A nanobody against a YlbF family regulator

The starting design is a nanobody (VHH) of 119 residues that sits across a helical surface of its target, a YlbF family regulator from Oscillospiraceae. Every structure and binding effect described here is computed, and none is measured. Residues are numbered sequentially along each chain, without an antibody numbering scheme.

Target sequence: MQDIMDKAKELGIMIAESEEFKAFKLAEANQLDDKEAVELMMEYHTTREDLTKKASNPDITKEEFEVIQNDAKAAFEKIMANRSIAAYVDAQQNFSNLMSKINGILGYYVSGKDNEEGCTGSCSSCGGCHH

Starting design: QVQLVESGGGLVQAGGSLRLSCTASGRTSSIIMWAWFRQAPGKEREFLATVVIRKDRTYYMDSVKGRFTISRDKGKNTVYLQMDSLKPEDTAVYYCTALLKWFIGTFYWGQGTQVTVSS

Predicted structure:
């Protein structure tokens, strides 16, 4: 009677009405209206690109890589001092957790419960056990 | 998944104007903001201006505020940078960028277009 597409539509509506999604969209709008947040994110993206380029050097030493890791951490900490960005990161994490749970449920039934013929590993998800 | 093509660069006298264009193709419906950067020889890339899609909010760095205007054409997936009152120090390669995800996204970049302002 009800086809798979009707159920997918119902799920999509419920996700869009969830508190996680609403909070995520509000936090997104708030930081995009925050001039400081926009400027910090422009700087952050440029810094991350420069650090990624340095990290891809085939001759990189362990010490150089550790400096790059510390610089990446410092760049992230700088943007997190902005309240709008911090609120967005938190809201994004909460929404991402909701979507991860939903995807886990879907994966469970598509791959079969515990994968009676396929996956024999003891893990919280088949994706986490694979080689 | 987004490709950007810039045009409109060239030579211009100080005090003159240029209009840069940047057109996107690919998964353009997920773009959340456009930006212009520039890089002069021997210097780091400098952020200039951005337009945030949801409200068409624009932000400008002080070095170009009042002289440069960012705008976009929703129907053509195109962003513009109108540059007026150009100065020799505006000489640089200008890059269009698009950002698809605010925090974890990567800027998609065009190839750049040279702007040279003679005194």
């Amino acid at each position: 009677m009800q086809d798979i597409m009707d159920k997918a539509k119902e799920l999509g509506i419920m996700i869009a009405e969830s508190e996680e999604f609403k909070a995520f969209k509000l936090a997104e709008a708030n930081q995009l209206d925050d001039k400081e947040a926009v400027e910090l994110m422009m700087e952050y993206h440029t810094t991350r690109e420069d650090l990624t380029k340095k990290a891809s050097n085939p001759d990189i030493t362990k010490e150089e890589f550790e400096v790059i890791q510390n610089d990446a951490k410092a760049a992230f900490e700088k943007i997190m001092a902005n309240r709008s960005i911090a609120a967005y990161v938190d809201a994004q994490q909460n929404f991402s957790n909701l979507m991860s749970k939903i995807n886990g449920i879907l994966g469970y039934y598509v791959s079969g419960k515990d994968n009676e013929e396929g996956c024999t590993g003891s893990c919280s998800s088949c994706g986490g056990c694979h080689h | 998944q987004v490709q950007l093509v810039e045009s409109g660069g060239g030579l211009v006298q100080a005090g003159g104007s240029l209009r840069l264009s940047c057109t996107a193709s690919g998964r353009t419906s997920s773009i959340i903001m456009w930006a212009w950067f520039r890089q002069a020889p021997g210097k780091e890339r400098e952020f200039l201006a951005t337009v945030v899609i949801r409200k068409d909010r624009t932000y400008y760095m002080d070095s170009v505020k009042g002289r440069f205007t960012i705008s976009r054409d929703k129907g053509k997936n195109t962003v513009y940078l109108q540059m007026d009152s150009l100065k020799p120090e505006d000489t640089a390669v200008y890059y269009c960028t698009a950002l698809l995800k605010w925090f974890i996204g990567t800027f998609y970049w065009g190839q750049g277009t040279q702007v040279t302002v003679s005194s």

The binder gathers Met33, Ala35, Phe37, Phe47 and Phe107 around target Met42. From CDR3, Phe103 reaches a hydrophobic patch formed by target Met41, Phe76, Ile79, Tyr88 and Val89, while binder Trp102 lies alongside and hydrogen bonds to target Gln31. CDR2 meets the stretch around target Leu32 through Val52 and Tyr59. In the framework, binder Arg45 forms a salt bridge with target Glu49. Each trial is compared with the reference, the best design so far, which at first is this starting design.

Were the binder to take on R57W, the predicted result would be weaker binding. In the reference, Arg57 of CDR2 only grazes target Asp33, and with tryptophan there the complex cannot be modelled with confidence. A positive side chain near an acidic one may be useful even with little direct contact, or the indole may be too bulky for the site. Arginine stays.

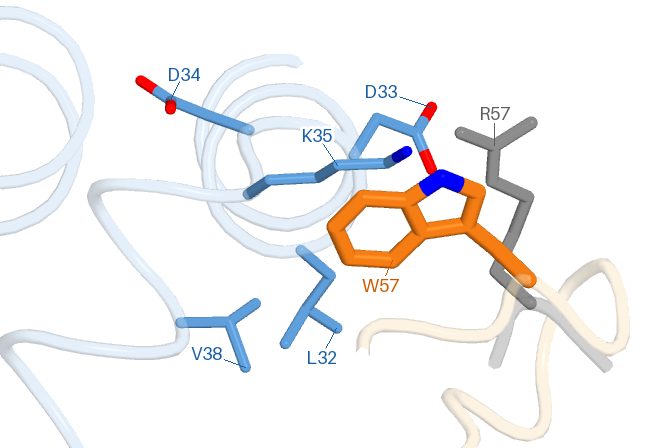
R57W, with the old side chain in gray, the new one in orange, and target Leu32, Asp33, Asp34, Lys35 and Val38 in blue. In every panel, a dashed line is a polar contact in that particular model; the text goes by what most predictions agree on, which may be fewer bonds.

Against the reference, Y59W is predicted to make a poorer binder. Tyr59 of CDR2 hydrogen bonds to the backbone of target Leu32 and Asp33 and rests against Lys35 and Val38. The variant has no reliable placement on the target. Tryptophan is still aromatic, but it is larger and lacks the hydroxyl, so it probably cannot reproduce that geometry. The replacement is dropped.

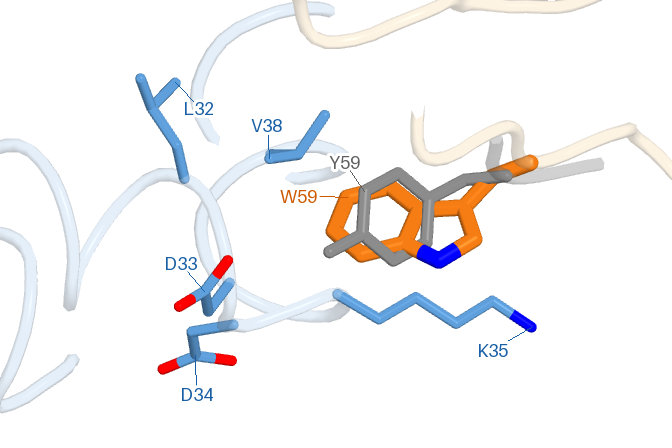
Y59W beside target Leu32, Asp33, Lys35 and Val38.

Computed affinity following Y59S turns out lower, and again the binder's position is uncertain. Serine has a hydroxyl, but is probably too short to reach the target backbone or cover Lys35 and Val38. Together, the two replacements suggest that the site needs both a ring and a hydroxyl at its far end. Tyrosine is retained.

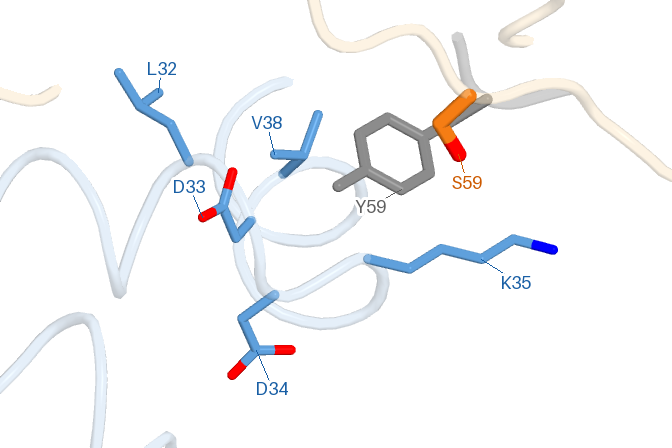
Y59S beside target Leu32, Asp33, Lys35 and Val38.

K55Y gives a worse binder in the prediction. Lys55 of CDR2 has only marginal contact with target Asp33, and the tyrosine variant yields no trustworthy complex. As with R57W, a positive charge disappears near that aspartate, which suggests an electrostatic cost, although the contacts cannot establish it. The reference stands.

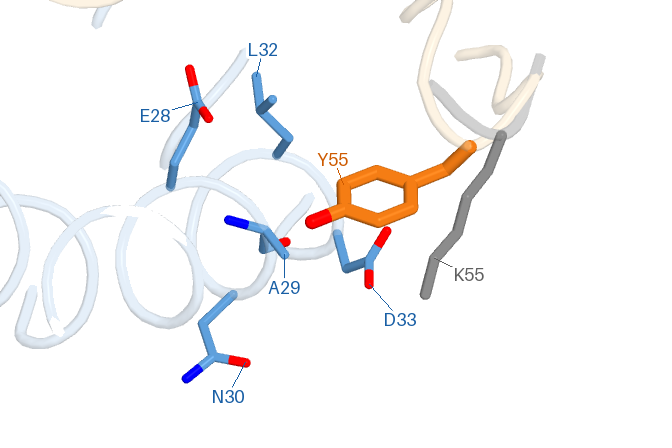
K55Y, with the variant laid onto the earlier design's pose, near target Glu28, Ala29, Asn30, Leu32 and Asp33.

If T50M is made, binding is expected to be poorer. Thr50 of CDR2 lightly brushes target Val38 and Met42. A longer hydrophobic side chain might seem suited to these neighbours, yet the variant has no dependable docked arrangement. One reading is that methionine crowds a space other binder residues already fill. Threonine stays.

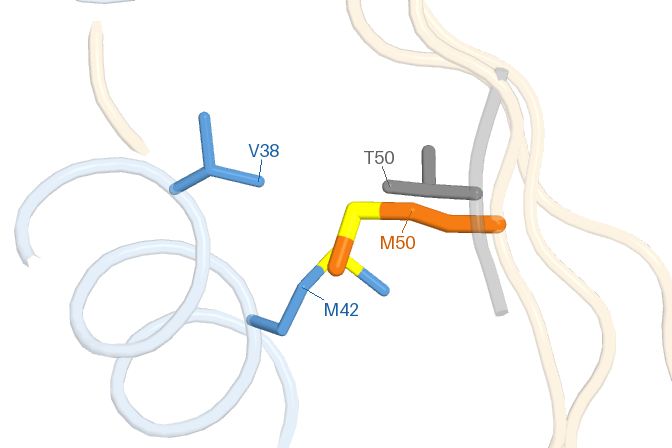
T50M with target Val38 and Met42.

In the I104P variant, modelled recognition of the target is better. Ile104 of CDR3 scarcely reaches target Gln92, and the proline makes no persistent target contact in this variant. The gain appears next door, where the backbone of binder Phe103 now hydrogen bonds to Gln92. Proline restricts backbone rotation, so it may hold the loop in a shape that presents its neighbour well. I104P is carried forward into the reference.

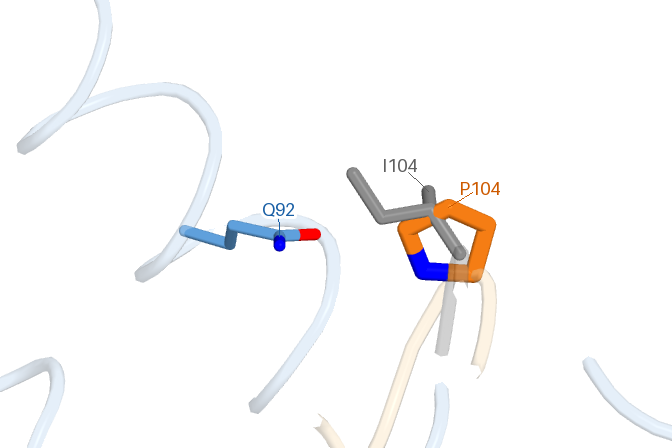
I104P with target Gln92.

Were the new reference to take on I32L, predicted binding would be about the same. Ile32 of CDR1 has no lasting contact with the target, while leucine just reaches target Glu28. Elsewhere, binder Trp109 comes to lie against target Thr46. These additions bring no clear advantage, which is reasonable for an exchange of similar side chains at the edge of an interface. Isoleucine is kept.

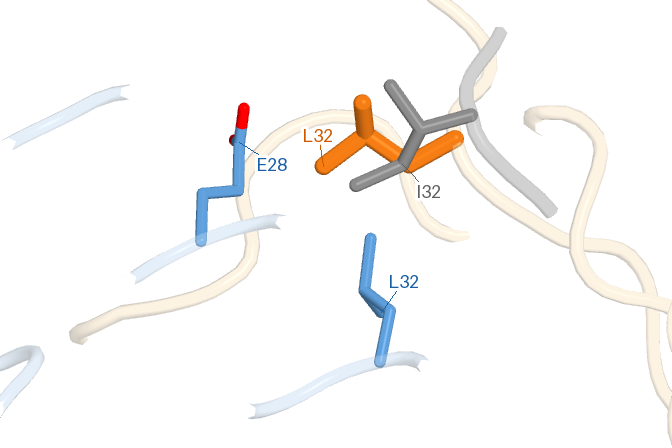
I32L on the binder, with target Glu28 and Leu32.

Against the reference, K101R is predicted to make a far better binder. Lys101 of CDR3 only skims target Gln92, whereas arginine lies against target Phe24 and Glu28 and forms a salt bridge with the glutamate. Its broad, flat guanidinium group suits a site with both an aromatic ring and a carboxylate, apparently enough to outweigh the nearby positive charge of target Lys25.

The rest of the interface adjusts as well. Binder Met33 gains contact with target Leu32 and Val38, and binder Arg54 with Leu32. Binder Trp102 leaves target Gln31 and Leu32, giving up its hydrogen bond to the glutamine. The benefit may therefore come partly from a change in how the whole binder is seated. The reference now carries I104P/K101R.

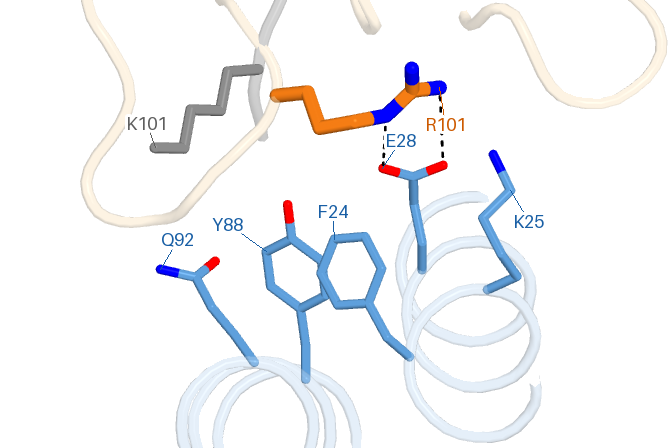
K101R among target Phe24, Lys25, Glu28, Tyr88 and Gln92.

Computed affinity following G105P turns out much lower. Gly105 of CDR3 makes only faint contact with target His45 and Arg48. Proline presses against target Met41 and Tyr44, and binder Trp102 regains its hydrogen bond to Gln31. However, binder Ala35 parts from target Met42, binder Arg54 parts from Leu32, and binder Arg45 loses the salt bridge it makes with target Asp50 in the reference. Here proline seems to buy local contact by displacing the wider interface, and it is rejected.

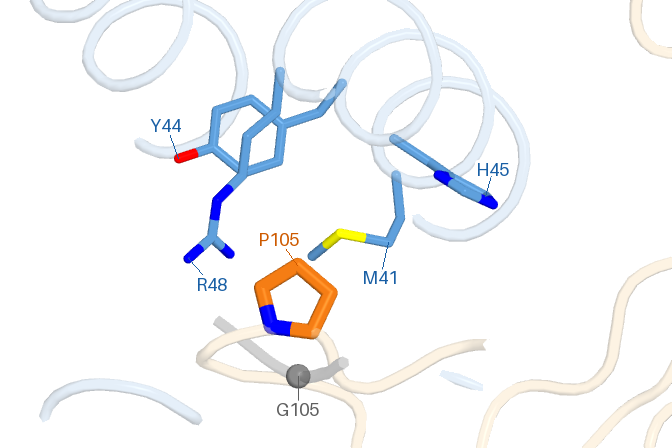
G105P with target Met41, Tyr44, His45 and Arg48.

G105S gives a far worse binder in the prediction. Serine adds a hydrogen bond to target Tyr88, and contacts appear elsewhere, including a hydrogen bond from binder Trp109 to target His45. Yet the Asp50 salt bridge and the contact of binder Arg54 with Leu32 are again lost, and binder Met33 leaves target Val38. Since both a rigid residue and a small polar one do badly, the loop probably depends on glycine's backbone freedom or its lack of a side chain. Glycine stays.

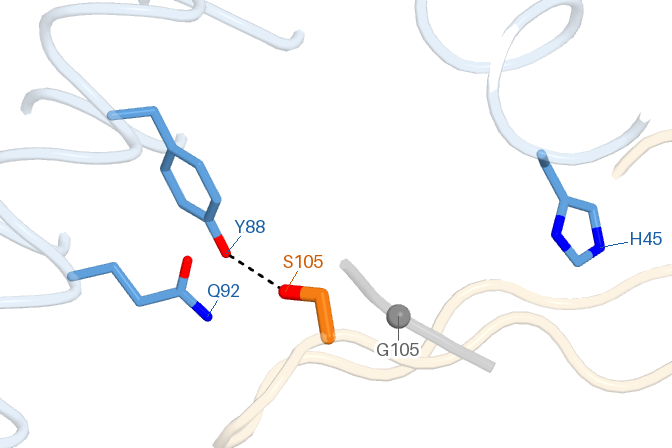
G105S with target His45, Tyr88 and Gln92.

If F103L is made, binding is expected to be much poorer. In the reference, Phe103 of CDR3 nestles among target Met41, Tyr44, Phe76, Ile79, Tyr88 and Val89. Leucine keeps the backbone hydrogen bond to Gln92 but, of that pocket, reaches only Ile79. Binder Trp102 picks up contacts, while binder Met33 and Arg54 lose target Leu32 and the Asp50 salt bridge breaks. Leucine is hydrophobic but apparently too small to fill the site, and it is not kept.

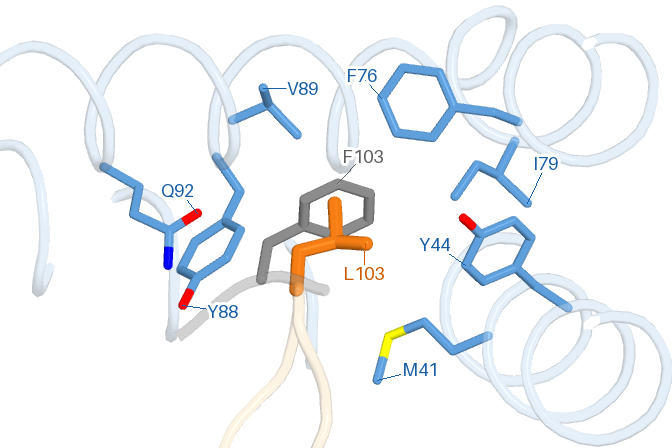
F103L among target Met41, Tyr44, Phe76, Ile79, Tyr88, Val89 and Gln92.

In the F103I variant, modelled recognition of the target is far poorer. Isoleucine retains target Phe76, Tyr88 and Val89, but loses Met41, Tyr44, Ile79 and the backbone hydrogen bond to Gln92. Binder Arg45 also loses its salt bridges to target Glu49 and Asp50. This suggests that a short, branched side chain cannot span the pocket, and that the misfit is felt as far away as the framework. The reference is unchanged.

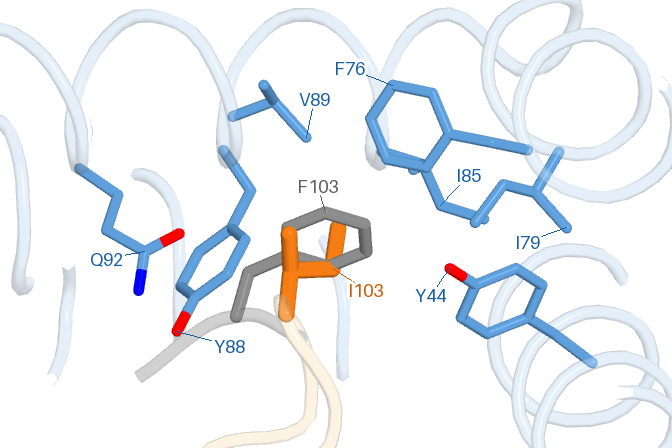
F103I among target Tyr44, Phe76, Ile79, Ile85, Tyr88, Val89 and Gln92.

Were the binder to take on F103Y, the predicted result would be a large loss of binding. Tyrosine adds only a hydroxyl, yet it gives up the pocket contacts and merely grazes target Gln92. Contacts shift elsewhere too, and binder Tyr59 loses its hydrogen bond to the backbone of target Asp33. The pocket probably lacks either room or a polar partner for the hydroxyl. Phenylalanine is retained, and the comparisons suggest that its size, shape and nonpolar tip all matter.

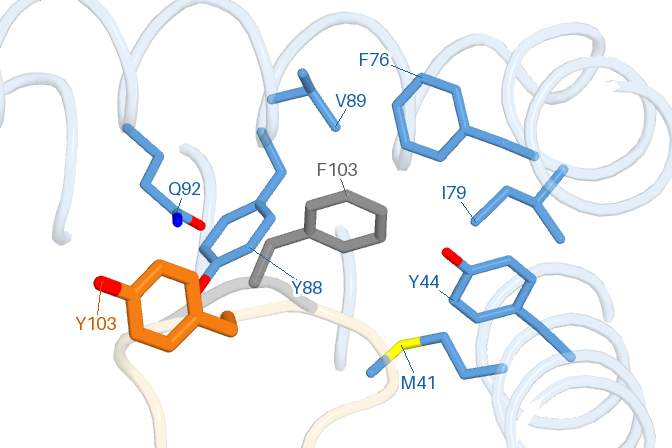
F103Y with target Met41, Tyr44, Phe76, Ile79, Tyr88, Val89 and Gln92.

Against the reference, W102G is predicted to leave binding about unchanged. Trp102 of CDR3 lies against target Phe24, Gln92 and Phe95, and its backbone hydrogen bonds to Tyr88. Glycine keeps that bond and loses the side-chain contacts, while binder Arg57 no longer rests against target Asp33. The indole thus seems to add little net benefit, a reminder that a large residue in contact is not necessarily an important one. With no improvement, the reference keeps tryptophan.

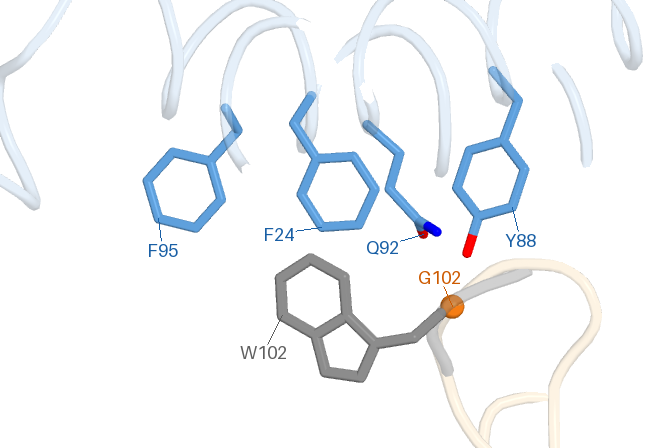
W102G with target Phe24, Tyr88, Gln92 and Phe95.

Computed affinity following M33K turns out far lower. Met33 of CDR1 sits against target Leu32, Val38 and Met42, and the lysine variant cannot be placed reliably. Lysine is similarly long and flexible, so the likely problem is its charge, which would have to shed water to enter these nonpolar surroundings. The replacement is dropped.

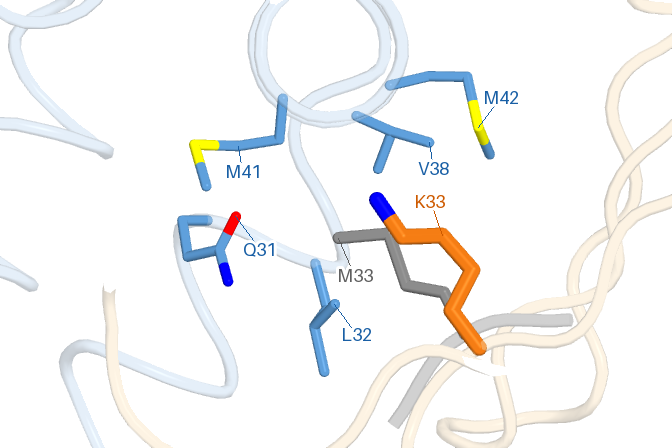
M33K with target Gln31, Leu32, Val38, Met41 and Met42.

M33W gives a worse binder in the prediction. Tryptophan keeps target Met42 but loses Leu32 and Val38. Binder Thr50 gains contact with Met42, while binder Phe107 loses it and binder Trp109 leaves target Thr46. A rigid, bulky ring seems less able than methionine to follow this surface, although it costs less than lysine does. Methionine stays.

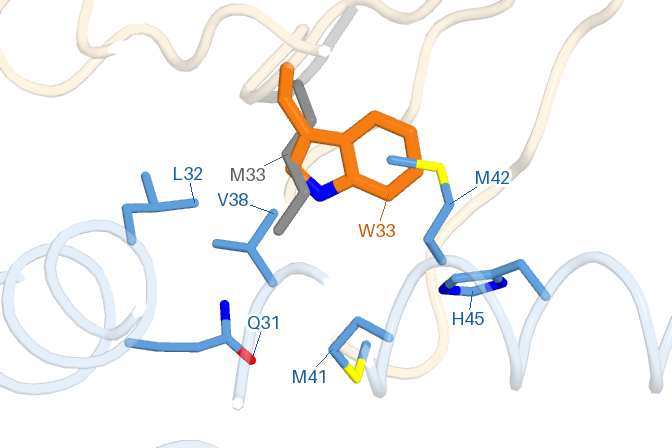
M33W with target Gln31, Leu32, Val38, Met41, Met42 and His45.

The best design overall is K101R/I104P. It is predicted to bind far better than the starting design, and its interface is modelled with confidence. With both replacements present, binder Pro104 does meet the target, resting against Arg48 and making a backbone hydrogen bond to His45.

Final design: QVQLVESGGGLVQAGGSLRLSCTASGRTSSIIMWAWFRQAPGKEREFLATVVIRKDRTYYMDSVKGRFTISRDKGKNTVYLQMDSLKPEDTAVYYCTALLRWFPGTFYWGQGTQVTVSS

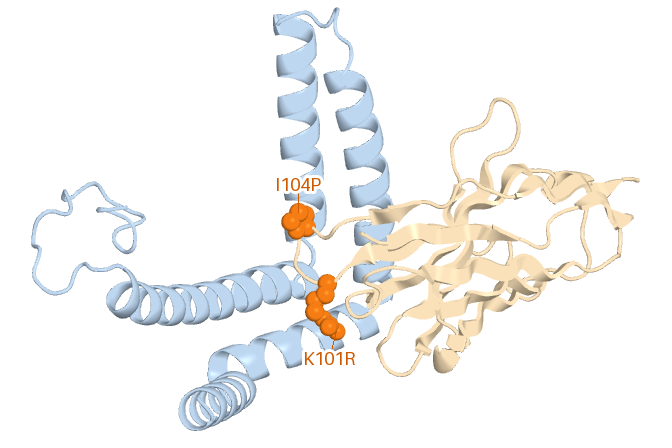
The whole final complex, with the target in pale blue, the binder in pale orange, and the side chains changed by K101R/I104P as orange spheres.

For this target, the predictions favor a closely fitted hydrophobic centre. Binder position 103 needs phenylalanine for the pocket around target Phe76, Ile79 and Tyr88, and position 33 is best served by a flexible, nonpolar methionine across target Leu32, Val38 and Met42. Around that centre, they favor tyrosine at binder position 59 for its hydrogen bonds to the target backbone, and positive side chains facing acidic ones: above all binder Arg101 at target Glu28, along with binder Lys55 and Arg57 near Asp33. The salt bridges from binder Arg45 to target Glu49 and Asp50 fit this pattern, though no trial tests them directly.

Within CDR3, the predictions favor proline at 104 and glycine at 105, probably for the loop shape they allow, while position 102 can do without its side chain. They disfavor a charge or a bulky ring at 33, a smaller or hydroxyl-bearing residue at 103, a longer side chain such as methionine at 50, aromatic residues in place of the charges at 55 and 57, and replacements that gain a local contact while unseating the rest of the interface.